# Reading a nanobody's interface with a thioesterase domain

The nanobody covers a stretch of β-sheet and an adjoining acidic loop on its target, a thioesterase domain-containing protein. Small hydrophobic side chains lie among charged ones on this surface. Every structure and outcome here is a model's prediction, unverified by experiment.

Target sequence: MSTLAIESEFCLDQGFELVDHGEGWTTLACYVRARHANRHGNAHGGLLAALLDTSMGMAVRTSGRVDNLGTASLTVNYLKPARGRIAVHARVRRCGRTLAFCEAEARNGDDDVVATASAVFAVAPGAV

Starting nanobody: EVQLVESGGGLVQAGGSLRLSCVASGITIKGNVMAWYRQPPGNERDWVATIFSKYANYADSVKGRFTVSRDNAKNTLYLQMNSLEPEDTATYYCWDSNYKIWGQGTLVTVSS

The two are predicted to dock like this:
């Protein structure tokens, strides 16, 4: 019954897709296109960071118990060049009254991990 | 030709178990985000479980009773359904998010 959706015009313009979600987790995807690529044809690190950040931030929103006020910190480790369809699994590790802690992995179509991330979001209690 | 074909449905008494299979052809499922959905008679399709790499997630109504898994060598997605209840009666569908395709479905009927 959730109405969770990607609402940011930036994210929609990049072609981010919310594939699936449940309480405390999301899966998002993006197909890397020429406009996303560095001069070597691989996804720009900023594209991957945005996908990972959005995925984790939306995972916080899945509970309905908190409002996500924004990213306080984001750390990304880039492990392999990324091409083609990239999918991200994100989950909430802990959600308190003021902070939520998340982790995510990005993988390519061959199931290789291309990036990992952790993030902290500022949150506030939402309606019950 | 890209196809998903489900099998393993049937009639089972409450408390019983079934294992559903979804065989993919024309695609390799290894890196794909895949899911099981079910459509109870006269109702909309409901999400059951999602698998992405080693990550598996479940609807609350099936958590602890159902297990999704994948055998990449057989290019097959599985749903092990234990402790079945009459409310689990539905046509079960396999979904591949990368290709945005559904299987034809397999009917599971759980009698009380």
């Amino acid at each position: 019954m959730s109405t969770l959706a990607i609402e940011s015009e930036f994210c929609l313009d990049q072609g981010f897709e919310l594939v699936d979600h449940g309480e405390g987790w999301t899966t998002l995807a993006c197909y890397v296109r020429a406009r996303h690529a560095n001069r070597h044809g691989n996804a720009h690190g900023g594209l991957l960071a945005a996908l990972l950040d959005t995925s984790m931030g939306m995972a916080v929103r899945t509970s309905g118990r908190v409002d996500n006020l924004g990213t306080a910190s984001l750390t990304v480790n880039y492990l392999k060049p990324a091409r083609g369809r990239i999918a991200v699994h994100a989950r909430v590790r802990r959600c308190g009254r003021t902070l939520a802690f998340c982790e995510a992995e990005a993988r390519n179509g061959d199931d290789d991990v291309v990036a990992t991330a952790s993030a902290v979001f500022a949150v506030a209690p939402g309606a019950v | 030709e890209v196809q998903l074909v489900e099998s393993g449905g049937g009639l089972v008494q409450a408390g019983g178990s079934l294992r559903l299979s979804c065989v993919a052809s024309g695609i390799t499922i290894k890196g794909n985000v895949m899911a099981w959905y079910r459509q109870p008679p006269g109702n909309e399709r409901d999400w059951v479980a999602t698998i992405f790499s080693k990550y598996a997630n479940y609807a609350d109504s099936v958590k602890g009773r159902f297990t999704v898994s994948r055998d990449n060598a057989k290019n097959t997605l599985y749903l092990q359904m234990n402790s079945l209840e009459p409310e689990d009666t539905a046509t079960y569908y396999c979904w591949d998010s990368n290709y945005k395709i559904w299987g034809q479905g397999t009917l599971v009927t759980v009698s009380s």

Residues are numbered sequentially along each chain, not by an antibody scheme. Each design is compared with its parent sequence, the best so far.

## N32→Q and N98→D

True or false: these swaps cost the nanobody some binding? False; predicted binding is retained.

In CDR3, D98 turns a hydrogen bond with target R85 into a salt bridge. Q32 in CDR1 grazes that arginine, and the binder's G31 backbone hydrogen-bonds to it. These contacts bring no clear advantage, so the parent sequence stays.

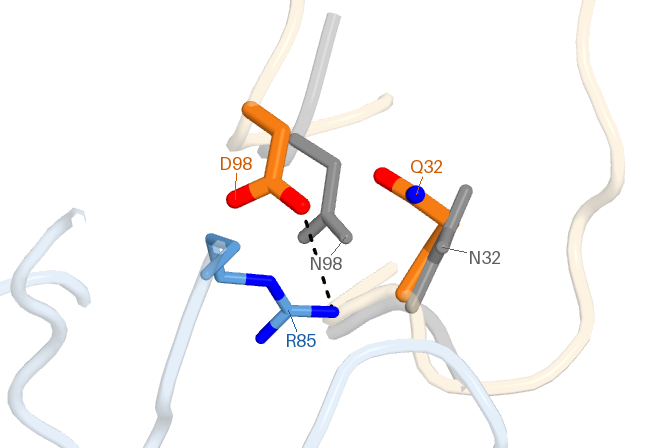
N32→Q and N98→D near target R85, with old side chains gray, new ones orange and target residues blue. These views use one predicted model apiece and draw its polar contacts as dashes; the text counts only contacts that most of the models share.

## F52→L and S53→K

Is this CDR2 pair an upgrade? No, it is a large predicted downgrade, with no reliable binding arrangement.

In the parent, F52 rests against target A87, V88, H89 and R107, while S53 hydrogen-bonds to target R107 and D111. Leucine may cover less surface, and lysine may repel the arginine.

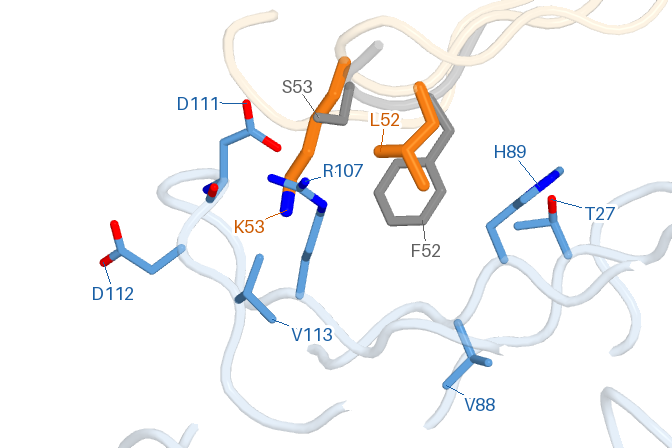
F52→L and S53→K, overlaid on the parent's pose near target H89, R107 and D111.

## T50→P and K100→L

Would these swaps make the nanobody hold on more firmly? No, far less firmly, the model predicts, and its placement becomes uncertain.

Proline removes the CDR2 hydroxyl that can bond to target D20, and leucine forfeits CDR3's salt bridge with target E17. Either loss, or backbone strain from proline, could be responsible.

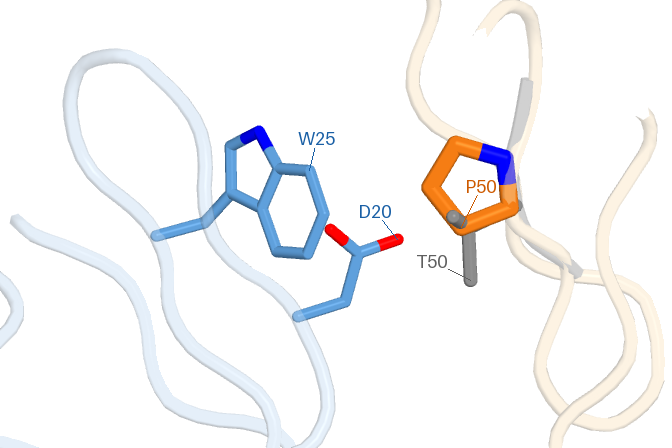
T50→P, overlaid on the parent's pose near target D20 and W25.

## N32→D and A56→L

How does this pair change binding? It boosts predicted binding, and both swaps carry forward.

Neither position, in CDR1 and CDR2 respectively, touches the target consistently before or after. Binder F52 gains contact with target T27, but the contacts offer no clear explanation.

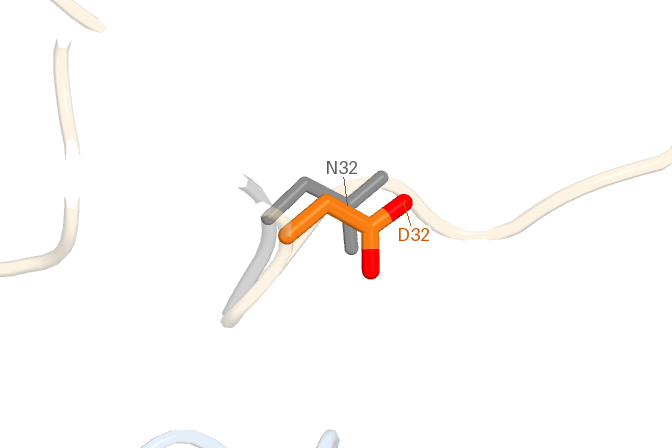
N32→D, with no target residue close enough to draw.

## S97→D and N98→D

True or false: these CDR3 aspartates weaken binding? False; modelled binding is about the same, and the parent stays.

Both trade hydrogen bonds with target R85 for salt bridges. D97 also meets target V19 but sits near target E17, whose negative charge may offset any gain.

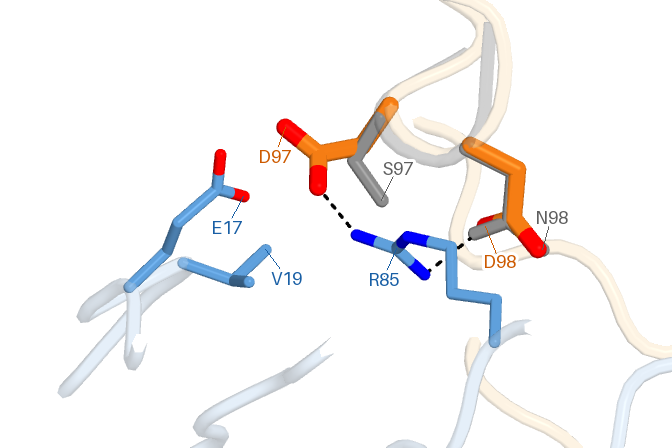
S97→D and N98→D with target E17, V19 and R85.

## G31→K and Y55→E

Are these swaps an upgrade? No, they are a steep predicted downgrade, leaving no dependable docked structure.

In CDR2, Y55 lies against target H89 and hydrogen-bonds to target E105, which glutamate might repel. In CDR1, lysine adds bulk where G31 skims target N108, G109 and D111. Either swap could be at fault.

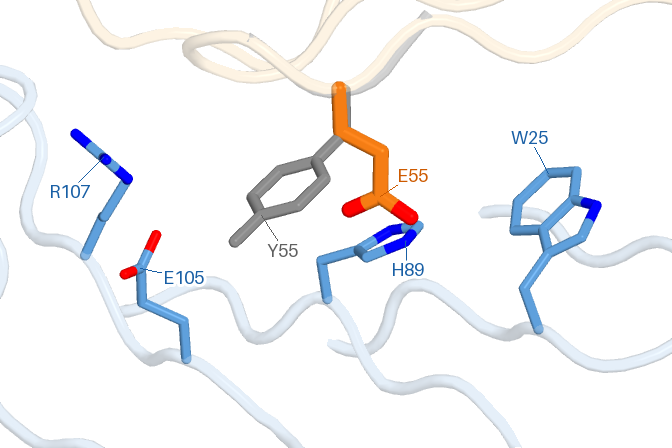
Y55→E, overlaid on the parent's pose near target H89 and E105.

## V33→I and N98→D

With these swaps, would the nanobody grip more firmly? Yes, it is predicted to, and both join the parent sequence.

The larger I33 in CDR1 keeps contact with target V19 and reaches target A87 instead of T27. D98 forms its salt bridge with target R85, which also bonds to the binder's G31 backbone. Since N98→D brings no gain in earlier pairings, isoleucine may contribute, though its effect is not isolated.

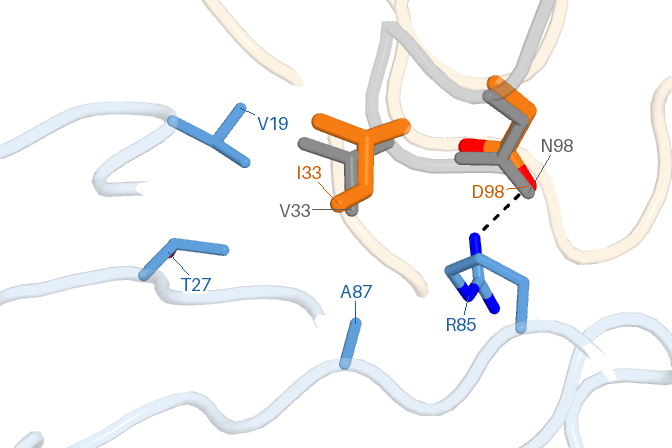
V33→I and N98→D with target V19, T27, R85 and A87.

## D98→E and Y99→R

What do these CDR3 swaps do to binding? They erode it in the model.

E98 preserves the salt bridge with target R85, and neither residue at binder position 99 makes lasting contact. The longer acid or added positive charge may be unfavorable, but the contacts leave this unexplained.

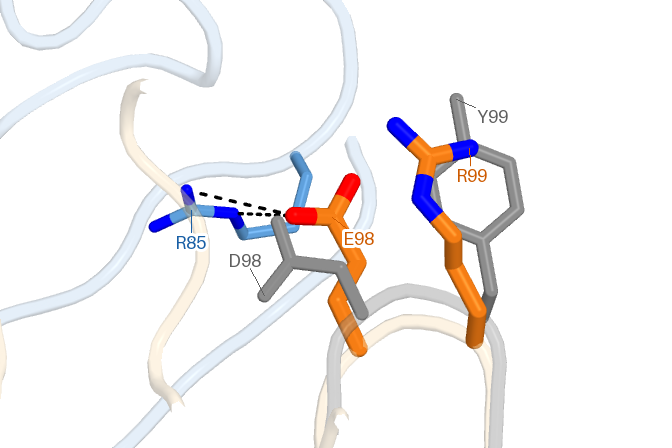
D98→E and Y99→R near target R85.

## G31→K and D98→N

True or false: this pair costs binding? True; predicted binding falls sharply.

K31 gains a salt bridge with target D110, but that position's backbone bond to target R85 disappears, and N98 offers the arginine a hydrogen bond in place of a salt bridge. Binder I33 also loses target V19 and A87. The new charge pair apparently cannot compensate.

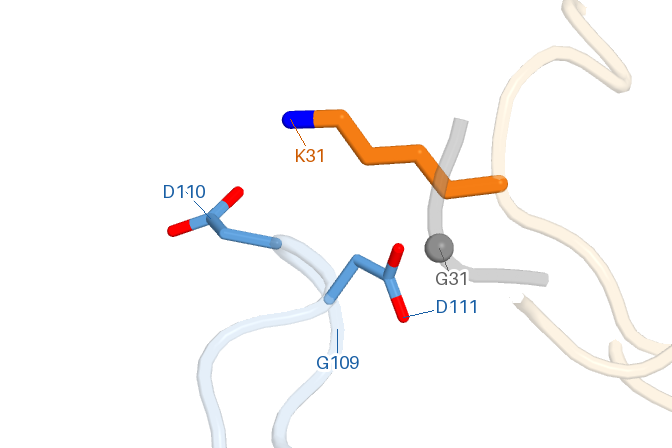
G31→K beside target G109, D110 and D111.

## S53→P

Is proline here an upgrade? No, it is a severe computed downgrade, with no convincing placement on the target.

Serine hydrogen-bonds to target R107 and D111. Proline has neither a hydroxyl nor a backbone NH to donate, and it may also distort CDR2.

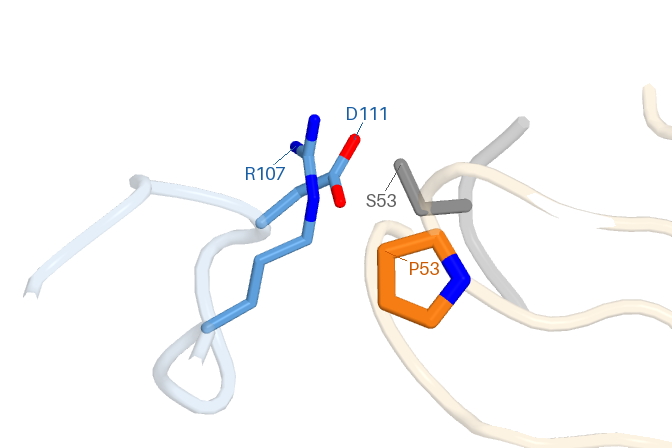
S53→P, overlaid on the parent's pose near target R107 and D111.

## F52→S

Would serine give a firmer hold? No, the expected hold is much weaker, and the model cannot place the nanobody reliably.

The parent's ring spans target T27, A87, V88, H89 and R107. Small, polar serine probably leaves that patch uncovered.

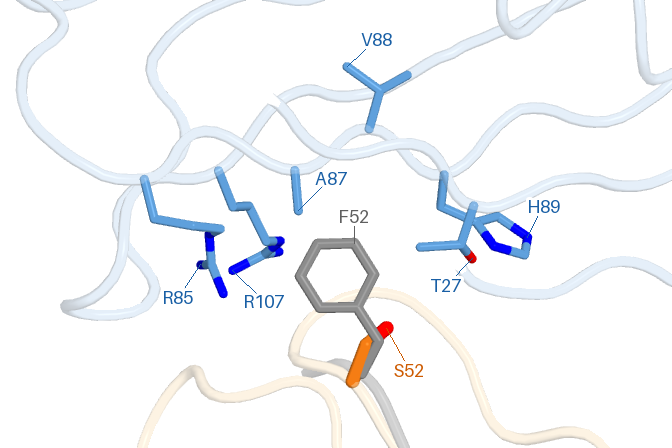
F52→S, overlaid on the parent's pose near target T27, A87, H89 and R107.

## D32→L and I33→V

How do these CDR1 swaps affect binding? They reduce predicted binding.

L32 leans on target R85, which D32 only brushes, while V33 keeps target V19 but exchanges A87 for T27. Binder W47 and N57 gain contacts with target W25, to no net benefit. The lost charge or the smaller side chain at 33 could matter.

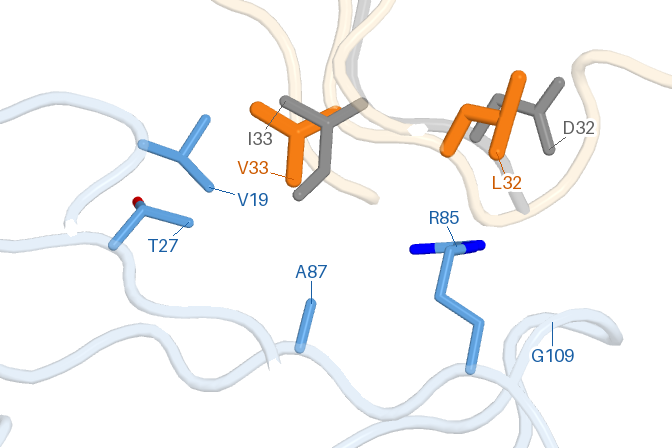
D32→L and I33→V with target V19, T27, R85 and A87.

## D32→F and D98→N

True or false: these swaps sacrifice binding? True, and the predicted loss is large.

F32 finds no stable partner. N98 still touches target R85, but the salt bridge goes, as does the arginine's bond to binder G31. Removing two acids near this positive residue plausibly explains the drop.

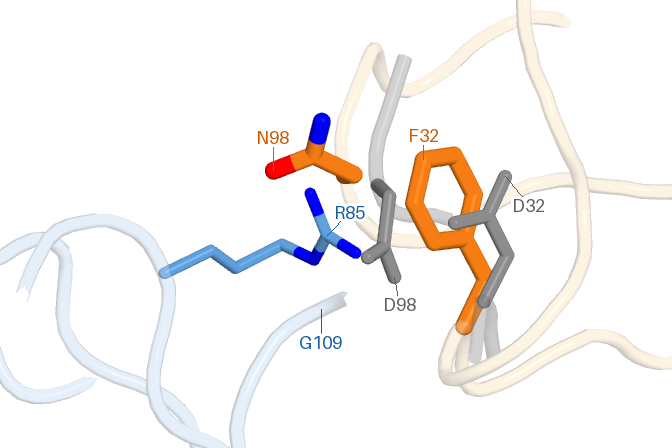
D32→F and D98→N near target R85 and G109.

## F52→D

Is aspartate here an upgrade? No, it is a major predicted downgrade, with no trustworthy binding geometry.

Although target R107 is nearby, a short acid seems unable to replace the ring's broad contact, and burying its charge against target A87 would probably be costly.

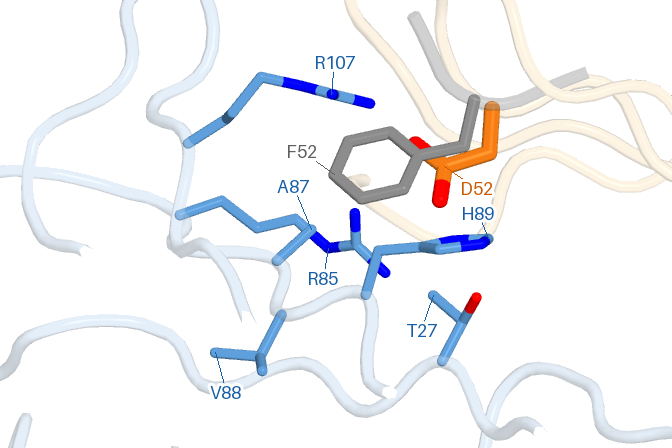
F52→D with target T27, A87, H89 and R107.

## S97→T

Would threonine make the nanobody hold more firmly? Yes, according to the model, and the swap is kept.

Both CDR3 residues only graze target V19. Elsewhere, binder G31 gains a backbone-to-backbone hydrogen bond with target G109, binder N57 replaces T50 in bonding to target D20, and binder I33 loses target A87. The extra methyl group may act indirectly by adjusting how the loops sit.

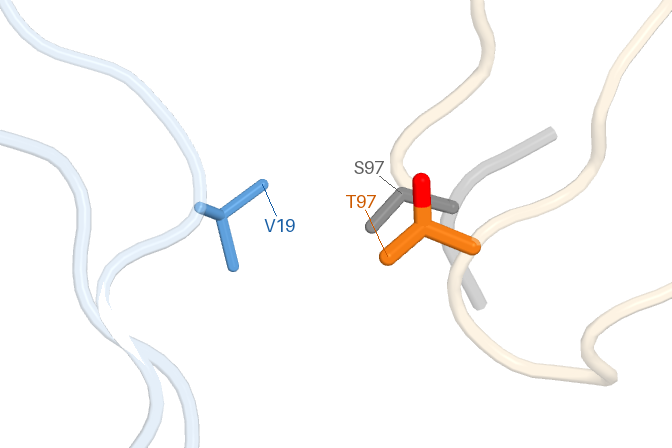
S97→T beside target V19.

## T50→E and Y55→F

How does this CDR2 pair alter binding? It greatly erodes predicted binding, leaving the docking unresolved.

Glutamate brings negative charge toward target D20, which T50 lightly touches. Phenylalanine keeps a ring for target H89 but lacks the hydroxyl that bonds to target E105. Their effects cannot be separated.

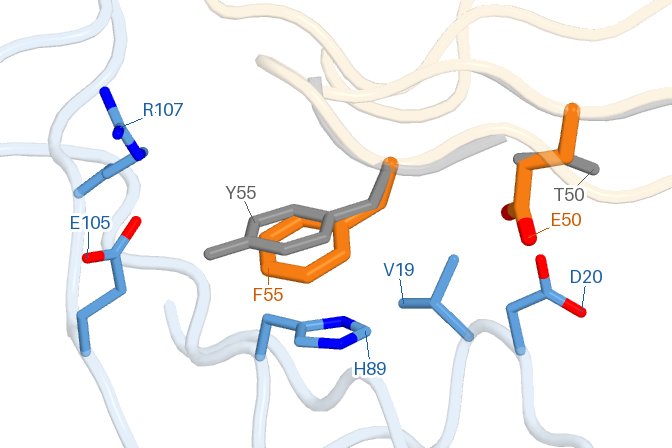
T50→E and Y55→F, overlaid on the parent's pose near target D20, H89 and E105.

## What this target wants from a binder

The best design carries N32→D, V33→I, A56→L, S97→T and N98→D. It is predicted to bind far better than the start, with a confidently modelled interface.

Final nanobody: EVQLVESGGGLVQAGGSLRLSCVASGITIKGDIMAWYRQPPGNERDWVATIFSKYLNYADSVKGRFTVSRDNAKNTLYLQMNSLEPEDTATYYCWDTDYKIWGQGTLVTVSS

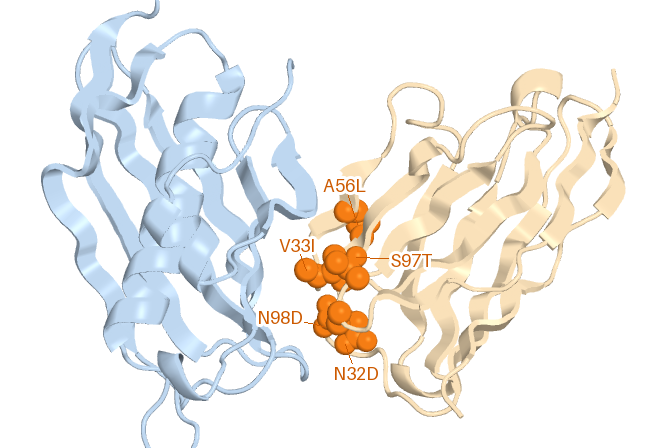
The final complex, with the target pale blue, the binder pale orange and changed side chains as orange spheres.

The predictions favor a CDR2 with aromatic F52 over target T27, A87, H89 and R107, and small, hydrogen-bonding S53 beside target R107 and D111. Single swaps support both. Paired swaps suggest, less directly, keeping binder Y55 for target H89 and E105, hydrophobic I33 for target V19, acidic D98 for target R85, and basic K100 for target E17. Binder G31 contributes through its backbone. Threonine is favored at binder position 97, as is the D32 and L56 pair, despite little direct contact.

The model disfavors small polar residues at binder position 52 and proline at 53. Lysine at 31, proline or glutamate at 50, and losing the hydroxyl at 55 also look risky, although each appears only alongside another swap.